An arginine on one helix of the target, an ABM domain-containing protein, stands beside a hydrophobic pocket. The starting binder, an antibody Fv, wraps its CDR-H3 loop around this arginine and reaches into the pocket. None of these binders has been made or tested, so all structures and binding effects are predictions.

Target sequence: MTAMNVVHMRVKPGKEDDYVRLHQEMDIRSMPGGRNFWLIRSGERSFVVVGEWDSLEAMANARPAMVANLDKLRPLLEDLGGGRGLTEPWSGEVSLHVKP

Starting binder: VH: QVQLVESGGGLIQPGGSLRLSCAVSGFPFRIADMTWVRQAPGKGLEWVSVISWNGNTYYADSVVGRFTISRDNSKNTLYLQMNSLRAEDTAVYYCASDKFNPYSPYNLDYWGQGTLVTVSS VL: DIQMTQSPSTLSASVGDRVTITCRASQSIRHKLAWYQQKPGKAPKLLIYDAKFLQSGVPSRFSGSGSGTEFTLTISSLQPDDFATYYCQQIYNYERQTFGQGTKVDIK

The two are predicted to dock like this:
Amino acid sequence: MTAMNVVHMRVKPGKEDDYVRLHQEMDIRSMPGGRNFWLIRSGERSFVVVGEWDSLEAMANARPAMVANLDKLRPLLEDLGGGRGLTEPWSGEVSLHVKP
Amino acid sequence: QVQLVESGGGLIQPGGSLRLSCAVSGFPFRIADMTWVRQAPGKGLEWVSVISWNGNTYYADSVVGRFTISRDNSKNTLYLQMNSLRAEDTAVYYCASDKFNPYSPYNLDYWGQGTLVTVSS
Amino acid sequence: DIQMTQSPSTLSASVGDRVTITCRASQSIRHKLAWYQQKPGKAPKLLIYDAKFLQSGVPSRFSGSGSGTEFTLTISSLQPDDFATYYCQQIYNYERQTFGQGTKVDIK
């Protein structure tokens, strides 16, 4: 069952290009069961990561590498406030996929 | 809603055995890392053991060789088999888990209410 | 194992006081520290993760700081609900996690 994670992050002023570059350098092909990865720029300093995985298990297997990647991003990230910290994440199995 | 419910505690003599269970609901157990933490009466928290989602196990020195952590994903249940029990194993035993997301730090976000194990002659 | 040492072991404070609790690691744990609150007869509750970020639902009077080997938990204006025991935990060595000994905050 296809699984996805969605993560909102806010980048410190002037660090937007570095943030995108770090994500370009991440080798998602080295994460077994990873399908697609999107980085959405949803505002000047606001980004949403979307990852698509073969399964929840594939996503769970990638977690140590994803946490290591978050550690590299921390110097570029701003606290989202309201108790959210540096990342506001969602994840789960896809319940509905409507294809054209 | 996430729930963790421990059971199997009780009174046992030194040298005896008990098996603790932790029933889990409200999230996909099969991908969760699961942890046991204990607290002796009037004492602090002591990390006991963790089992990863894919079955790797790690133990505190105080319990290694005597305790075995295991999981049954078909029943959404975590276990702690405790053998060769000693008086110093007397404690409330909590199961705990982190919130699953690959871009989230490891923390013990969810806790059960604990089950008491008393080892007394 | 990475030893976590909290100070003080106990403290007495009044409602409205500023309370500071420290936690020291025997080696660098970078930011991999959590703080927990526990009331008698209850399970611990996560307050702060990654040294400084409040868990959802935790009042803003709680704050955390530090990195490396020295960390602090601060309650800016102590409330009746805050009389409890506080624990730090390192998760830098995930395979050998450890807690501090705890700090009990009593009413003066």

Numbering is sequential along each chain and follows no antibody scheme. Binder residues are labelled heavy or light, and the rest, including the arginine, Arg63, are the target's. Each trial mutates the incumbent, the best design so far, and is compared with it.

## Trial 1: heavy I31K, D98E and Y103F

Heavy Ile31 rests against Leu56, Glu57 and Ala60, heavy Asp98 pairs with Arg63, and heavy Tyr103 fills the pocket and hydrogen-bonds to His23. Should the binder carry I31K, D98E and Y103F, its predicted affinity will fall sharply. No reliable binding geometry emerges, and the loss cannot be assigned to any one mutation.

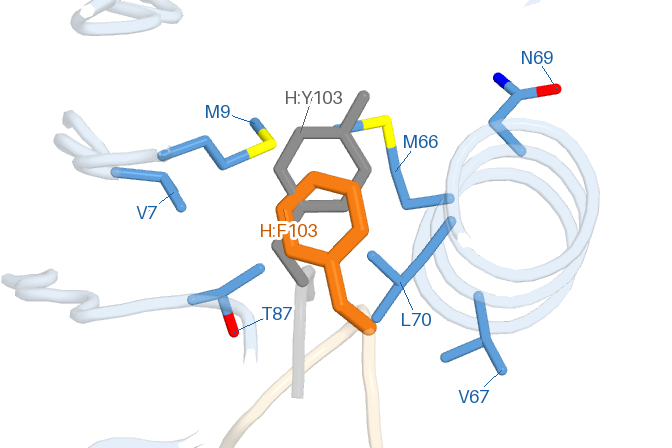
Heavy Y103F laid onto the earlier design's pose, with the old side chain gray, the new one orange, and target residues including Val7, Met9 and Met66 blue. The close-ups each come from a single predicted structure, whose polar contacts are dashed; the discussion ignores those that don't recur across predictions.

## Trial 2: heavy Y103L

Besides its bond to His23, heavy Tyr103 contacts Val7, Met9, Val49, Met66, Asn69 and Leu70. In the Y103L variant, the binder's modelled hold on the target is essentially unchanged, and the incumbent stays. Leucine keeps only Val7 and Met66, and heavy Pro28 leaves Leu56. A smaller hydrophobic residue apparently suffices here.

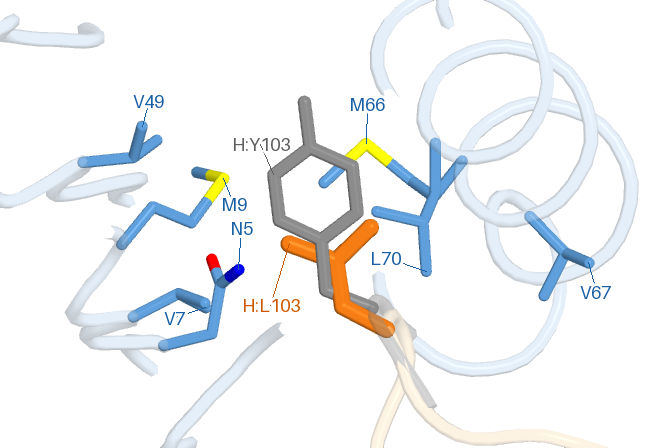
Heavy Y103L among target Val7, Met9, Val49 and Met66.

## Trial 3: heavy Y106E

Heavy Tyr106 lies against Arg63. With Y106E, this binder is predicted to grip the target worse. The variant cannot be placed with confidence, so its contacts are unknown. Glutamate could in principle pair with arginine, but the ring's broad surface probably matters more.

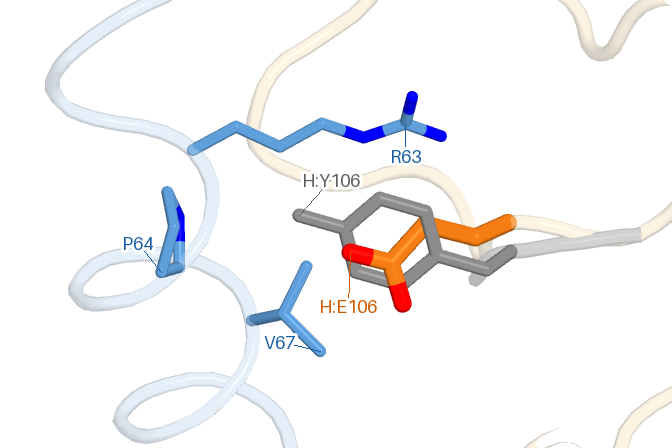
Heavy Y106E beside target Arg63, Pro64 and Val67.

## Trial 4: heavy Y103M

Heavy Tyr103 spans the pocket between strand residues such as Val7 and helix residues such as Met66. Should the binder carry Y103M, its computed affinity will hold about steady, so tyrosine stays. Methionine touches Val7, Met66 and Leu70, and its backbone bonds to Thr87. Its flexible, nonpolar chain seems an adequate substitute for the ring.

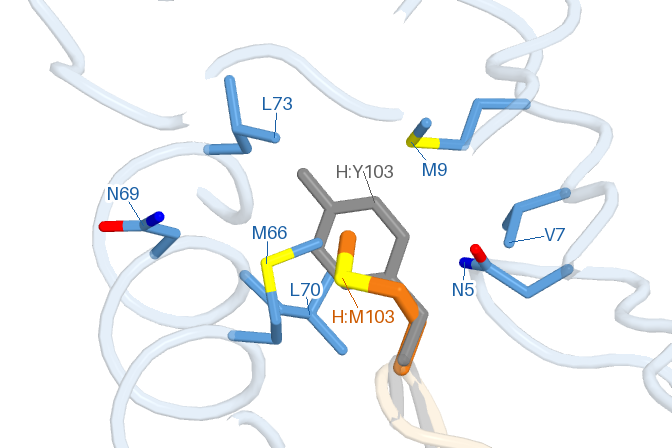
Heavy Y103M among target Val7, Met66, Leu70 and Leu73.

## Trial 5: heavy Y106P

The ring of heavy Tyr106 covers part of Arg63. In the Y106P variant, the binder's predicted hold is weaker. Proline only grazes the arginine, and heavy Tyr103 loses Met9 and His23. Removing the ring is again a likely cost, and proline may also distort the loop.

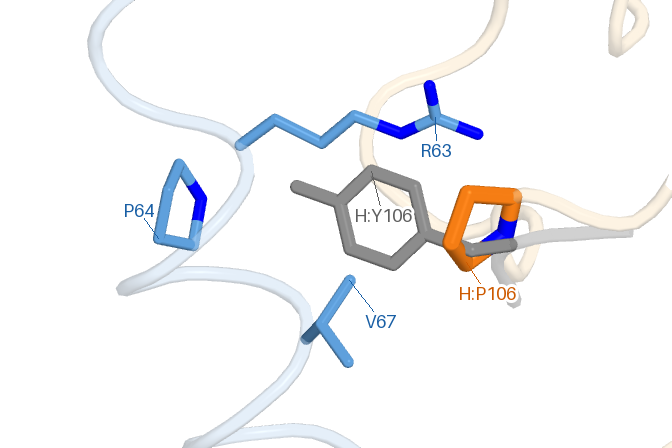
Heavy Y106P near target Arg63, Pro64 and Val67.

## Trial 6: heavy P102F

Heavy Pro102 sits against Asn5, Met59, Arg63 and Met66. With P102F, this binder is expected to grip the target about the same, and the mutation is not kept. Phenylalanine trades Met59 and Arg63 for target Trp53 and Ala62. Light Tyr49 gains bonds to the backbone of Gly83 and Gly85, while heavy Pro28 loses Leu56 and heavy Asn101 loses Trp90. The gains and losses may cancel.

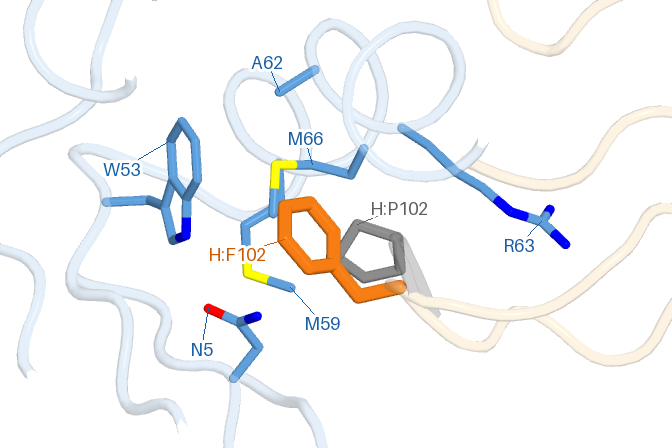
Heavy P102F among target Asn5, Trp53, Ala62 and Met66.

## Trial 7: heavy S104G

Heavy Ser104 hydrogen-bonds to Arg63 through its backbone. Should the binder carry S104G, its predicted affinity will rise, and this variant becomes the incumbent. Glycine keeps that bond, but heavy Asn101, Pro102 and Tyr103 lose contacts with Trp90, Arg63 and His23, respectively. The contacts do not explain the gain; glycine may let the loop turn with less strain.

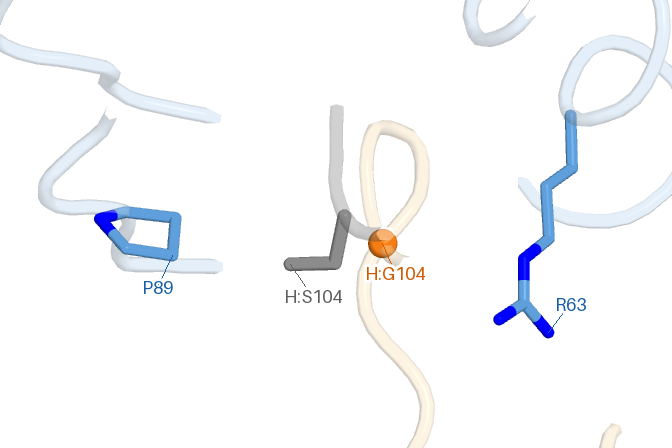
Heavy S104G with target Arg63 and Pro89.

## Trial 8: heavy I31V and D98N, light D50S

Heavy Ile31 touches Leu56, Glu57 and Ala60, while heavy Asp98 and light Asp50 form salt bridges with Arg63 and Arg74, respectively. In the variant with I31V, D98N and D50S, the binder's computed hold is much weaker. Its placement on the target is uncertain. Neutralizing both aspartates is a plausible cause, though no mutation is isolated.

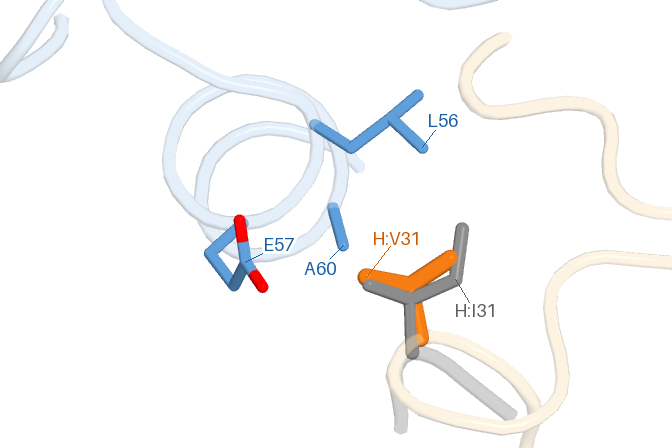
Heavy I31V beside target Leu56, Glu57 and Ala60.

## Trial 9: light F53H

Light Phe53 leans on a target loop at Asp79, Gly85 and Leu86. With F53H, this binder is modelled to grip the target worse. Histidine retains Gly85 and Leu86 and hydrogen-bonds to Asp79. That bond probably fails to repay the cost of stripping water from a smaller, more polar ring.

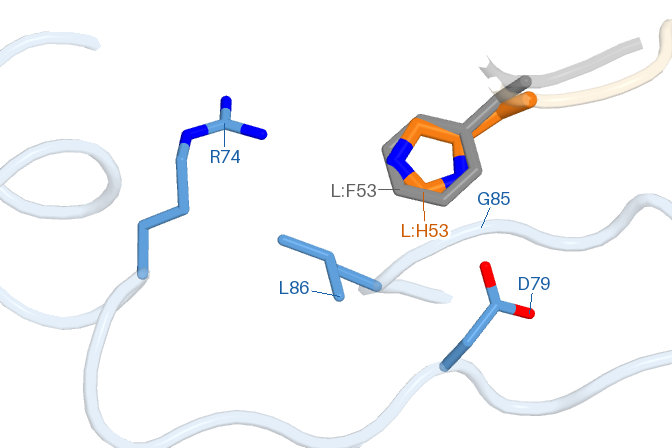
Light F53H with target Asp79, Gly85 and Leu86.

## Trial 10: heavy P102I

Heavy Pro102 now contacts Asn5, Met59 and Met66. Should the binder carry P102I, its expected affinity will rise, and the mutation joins heavy S104G in the incumbent. Isoleucine keeps those partners and adds target Trp53. Heavy Tyr103 gains Thr87 and light His31 bonds to Arg74, although heavy Ile31 leaves Glu57 and heavy Gly104 loses its bond to Arg63. The branched side chain likely fills this mostly nonpolar recess better than proline does.

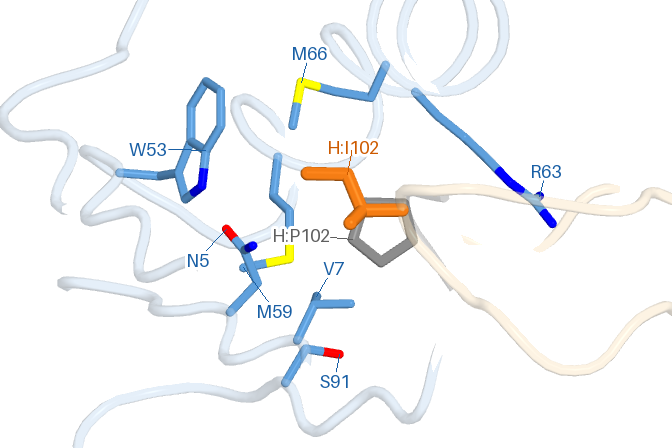
Heavy P102I among target Asn5, Trp53, Met59 and Met66.

## Trial 11: heavy G104S

Heavy Gly104 now only brushes Arg63 and Val67. In the G104S variant, which restores the starting residue, the binder's predicted hold is far weaker. The backbone bond to Arg63 returns and heavy Asn101 bonds to Ser91, while heavy Tyr103 loses Thr87. A loss despite added hydrogen bonds suggests that loop shape matters more here.

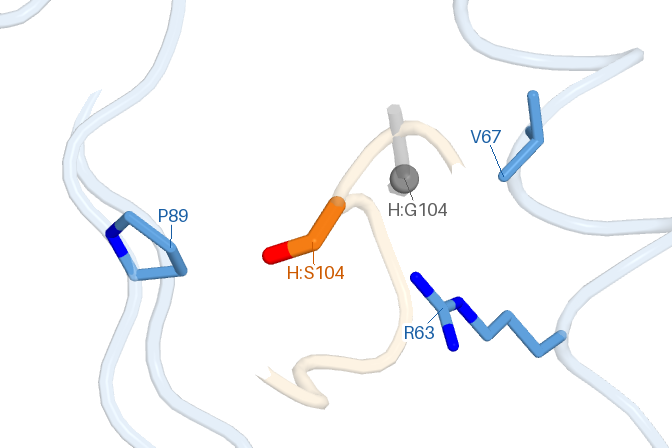
Heavy G104S near target Arg63, Val67 and Pro89.

## Trial 12: heavy P105Y

The backbone of heavy Pro105 accepts a hydrogen bond from Arg63. With P105Y, this binder is computed to grip the target worse. Tyrosine loses the bond and makes only glancing contact with the arginine. In this setting, the loop seems to give up proline's rigidity without gaining useful packing.

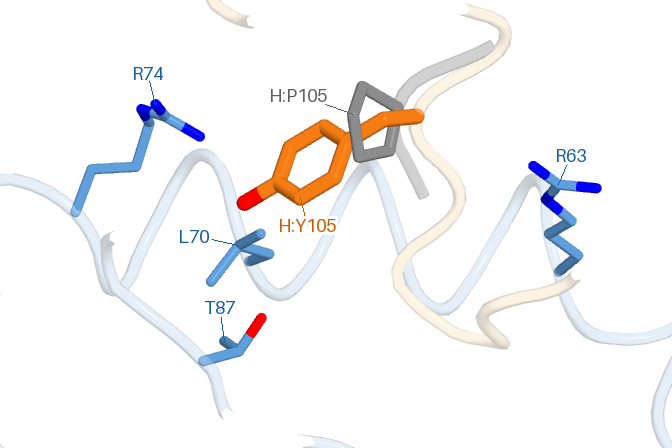
Heavy P105Y with target Arg63, Leu70, Arg74 and Thr87.

## Trial 13: heavy D98N, light Y49G and L54I

Heavy Asp98 pairs with Arg63. Light Tyr49, a framework residue, bonds to the backbone of Gly83, Arg84 and Gly85, and light Leu54 skims Gly83. Should the binder carry D98N, Y49G and L54I, its modelled affinity will fall steeply. Asparagine hardly reaches Arg63, glycine has no stable contact, and isoleucine remains peripheral, though heavy Gly104 regains its bond to Arg63. The lost salt bridge and lost tyrosine bonds could both contribute.

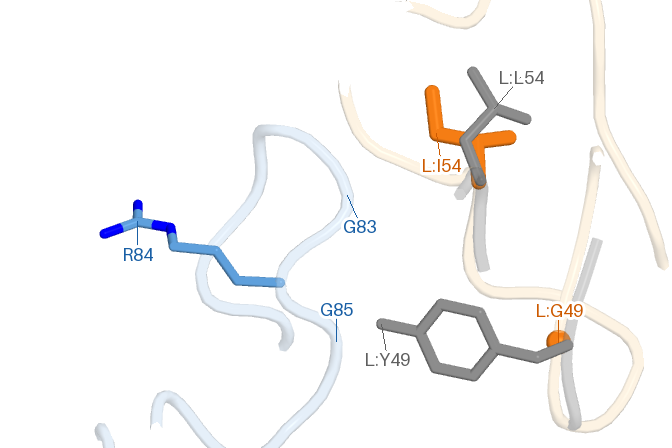
Light Y49G and L54I beside target Gly83, Arg84 and Gly85.

## Trial 14: heavy P28I and I102L, light K52T

Heavy Pro28 touches Leu56, heavy Ile102 contacts target Asn5, Trp53, Met59 and Met66, and light Lys52 has no lasting partner. In the variant with P28I, I102L and K52T, the binder's expected hold is about the same, so the incumbent stays. Heavy Ile28 keeps Leu56, heavy Leu102 keeps its neighbors and adds Arg63, and light Thr52 stays free. Heavy Gly104 bonds to Arg63, while heavy Tyr103 loses Thr87. Leucine appears to suit the recess too, although opposing effects could be hidden.

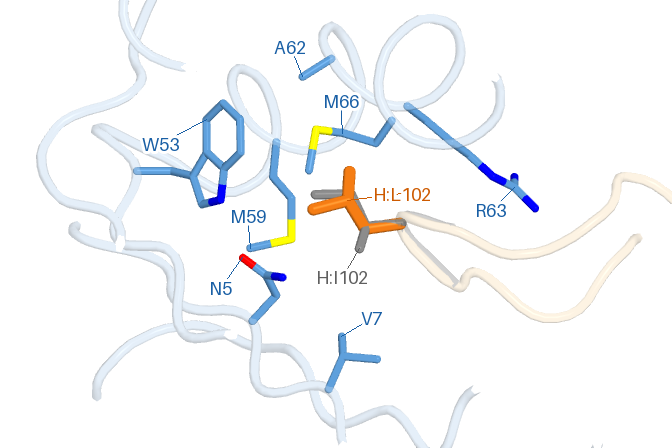
Heavy I102L among target Trp53, Met59, Arg63 and Met66.

## Trial 15: heavy P105Y, light Y49M and L54I

Heavy Pro105 bonds to Arg63 through its backbone, light Tyr49 bonds to the backbone from Gly83 to Gly85, and light Leu54 grazes Gly83. With P105Y, Y49M and L54I, this binder is predicted to grip the target better, and all three enter the incumbent.

Heavy Tyr105 keeps the backbone bond, lies across Val67 and Leu70, and hydrogen-bonds to Asp71. Both new light residues make only faint contact. Elsewhere, heavy Arg30 gains Leu56, heavy Ile102 gains Arg63, and heavy Tyr103 recovers His23. Since P105Y alone is unfavorable, the light mutations may allow a shift that seats the ring on the helix, but individual contributions are unresolved.

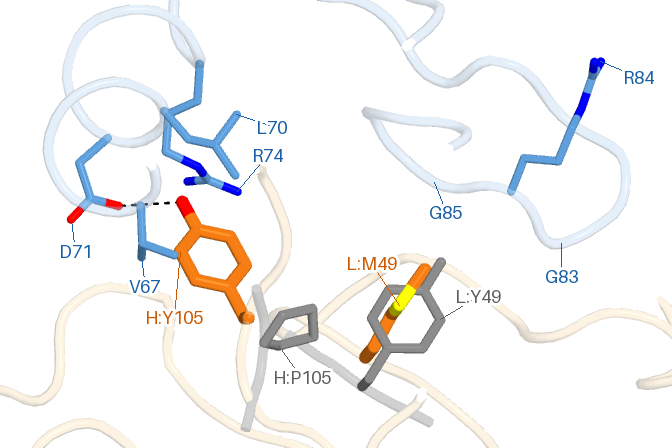
Heavy P105Y and light Y49M with target Val67, Leu70, Asp71 and Gly83 to Gly85.

## Trial 16: heavy G104S, light K32Y and I54L

Heavy Gly104 makes a backbone bond to Arg63, light Lys32 forms a salt bridge with Asp71, and light Ile54 skims Gly83. Should the binder carry G104S, K32Y and I54L, its computed affinity will drop greatly. Serine and leucine keep their predecessors' contacts. Light Tyr32 rests on Asp71 and hydrogen-bonds to it, and light His31 adds another bond. Heavy Arg30, Phe100 and Tyr103 lose packing against Leu56, Arg63 and Thr87, respectively. Serine is suspect after trial 11, and losing the charge pair may add to the cost.

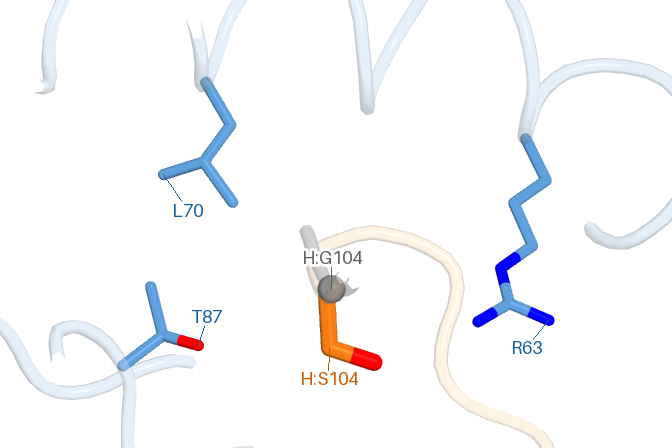
Heavy G104S near target Arg63, Leu70 and Thr87.

## Trial 17: heavy N54L

Heavy Asn54, in CDR-H2, scarcely meets Asn61. In the N54L variant, the binder's predicted hold is much weaker. Leucine makes the same marginal contact, so the interface offers no explanation. Asparagine may support a turn that leucine adopts poorly.

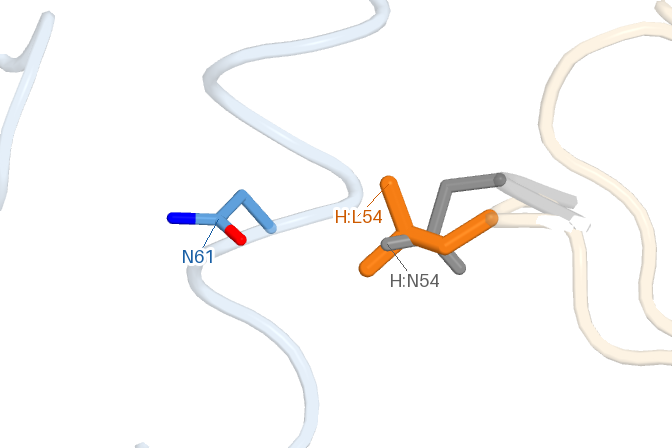
Heavy N54L beside target Asn61.

## The final design

The best design comes from trial 15 and carries heavy P102I, S104G and P105Y with light Y49M and L54I. It is predicted to bind far better than the starting binder, and its interface is modelled with confidence.

Final binder: VH: QVQLVESGGGLIQPGGSLRLSCAVSGFPFRIADMTWVRQAPGKGLEWVSVISWNGNTYYADSVVGRFTISRDNSKNTLYLQMNSLRAEDTAVYYCASDKFNIYGYYNLDYWGQGTLVTVSS VL: DIQMTQSPSTLSASVGDRVTITCRASQSIRHKLAWYQQKPGKAPKLLIMDAKFIQSGVPSRFSGSGSGTEFTLTISSLQPDDFATYYCQQIYNYERQTFGQGTKVDIK

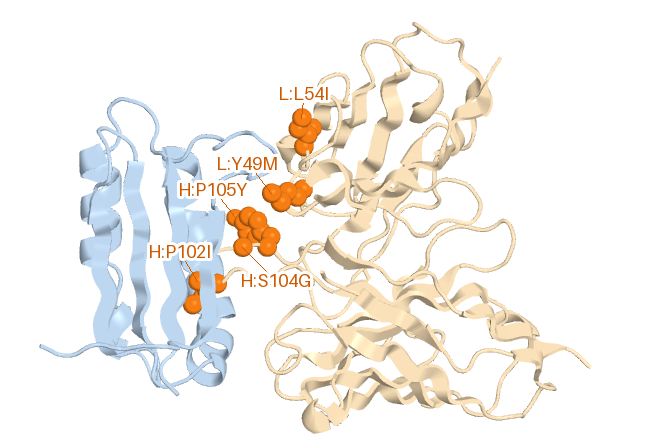
The final complex, with the target pale blue, the binder pale orange, and side chains that differ from the start as orange spheres.

## What this target wants

The predictions favor a CDR-H3 that fills the hydrophobic pocket while enclosing Arg63. Heavy position 102 suits a branched aliphatic residue such as isoleucine. Heavy 103 accepts tyrosine, leucine or methionine about equally in the starting design. Around Arg63, the favored arrangement has aspartate at heavy 98, glycine at heavy 104 and an aromatic ring at heavy 106. Tyrosine at heavy 105 is favored only in the company of light Y49M and L54I.

At the edges, the best model matches charges: heavy Arg30 with Glu57 and Glu93, light Arg30 and Lys32 with Asp71, and light Asp50 with Arg74. Heavy Ile31, Trp53 and Phe100 cover the helix around Ala60, and light Phe53 covers Leu86. Most of these positions are never varied alone.

The predictions argue against serine at heavy 104, glutamate or proline at heavy 106, leucine at heavy 54 and histidine at light 53. Every combination that alters a salt-bridging residue also fares far worse. Overall, they favor close nonpolar packing and intact charge pairs over extra hydrogen bonds.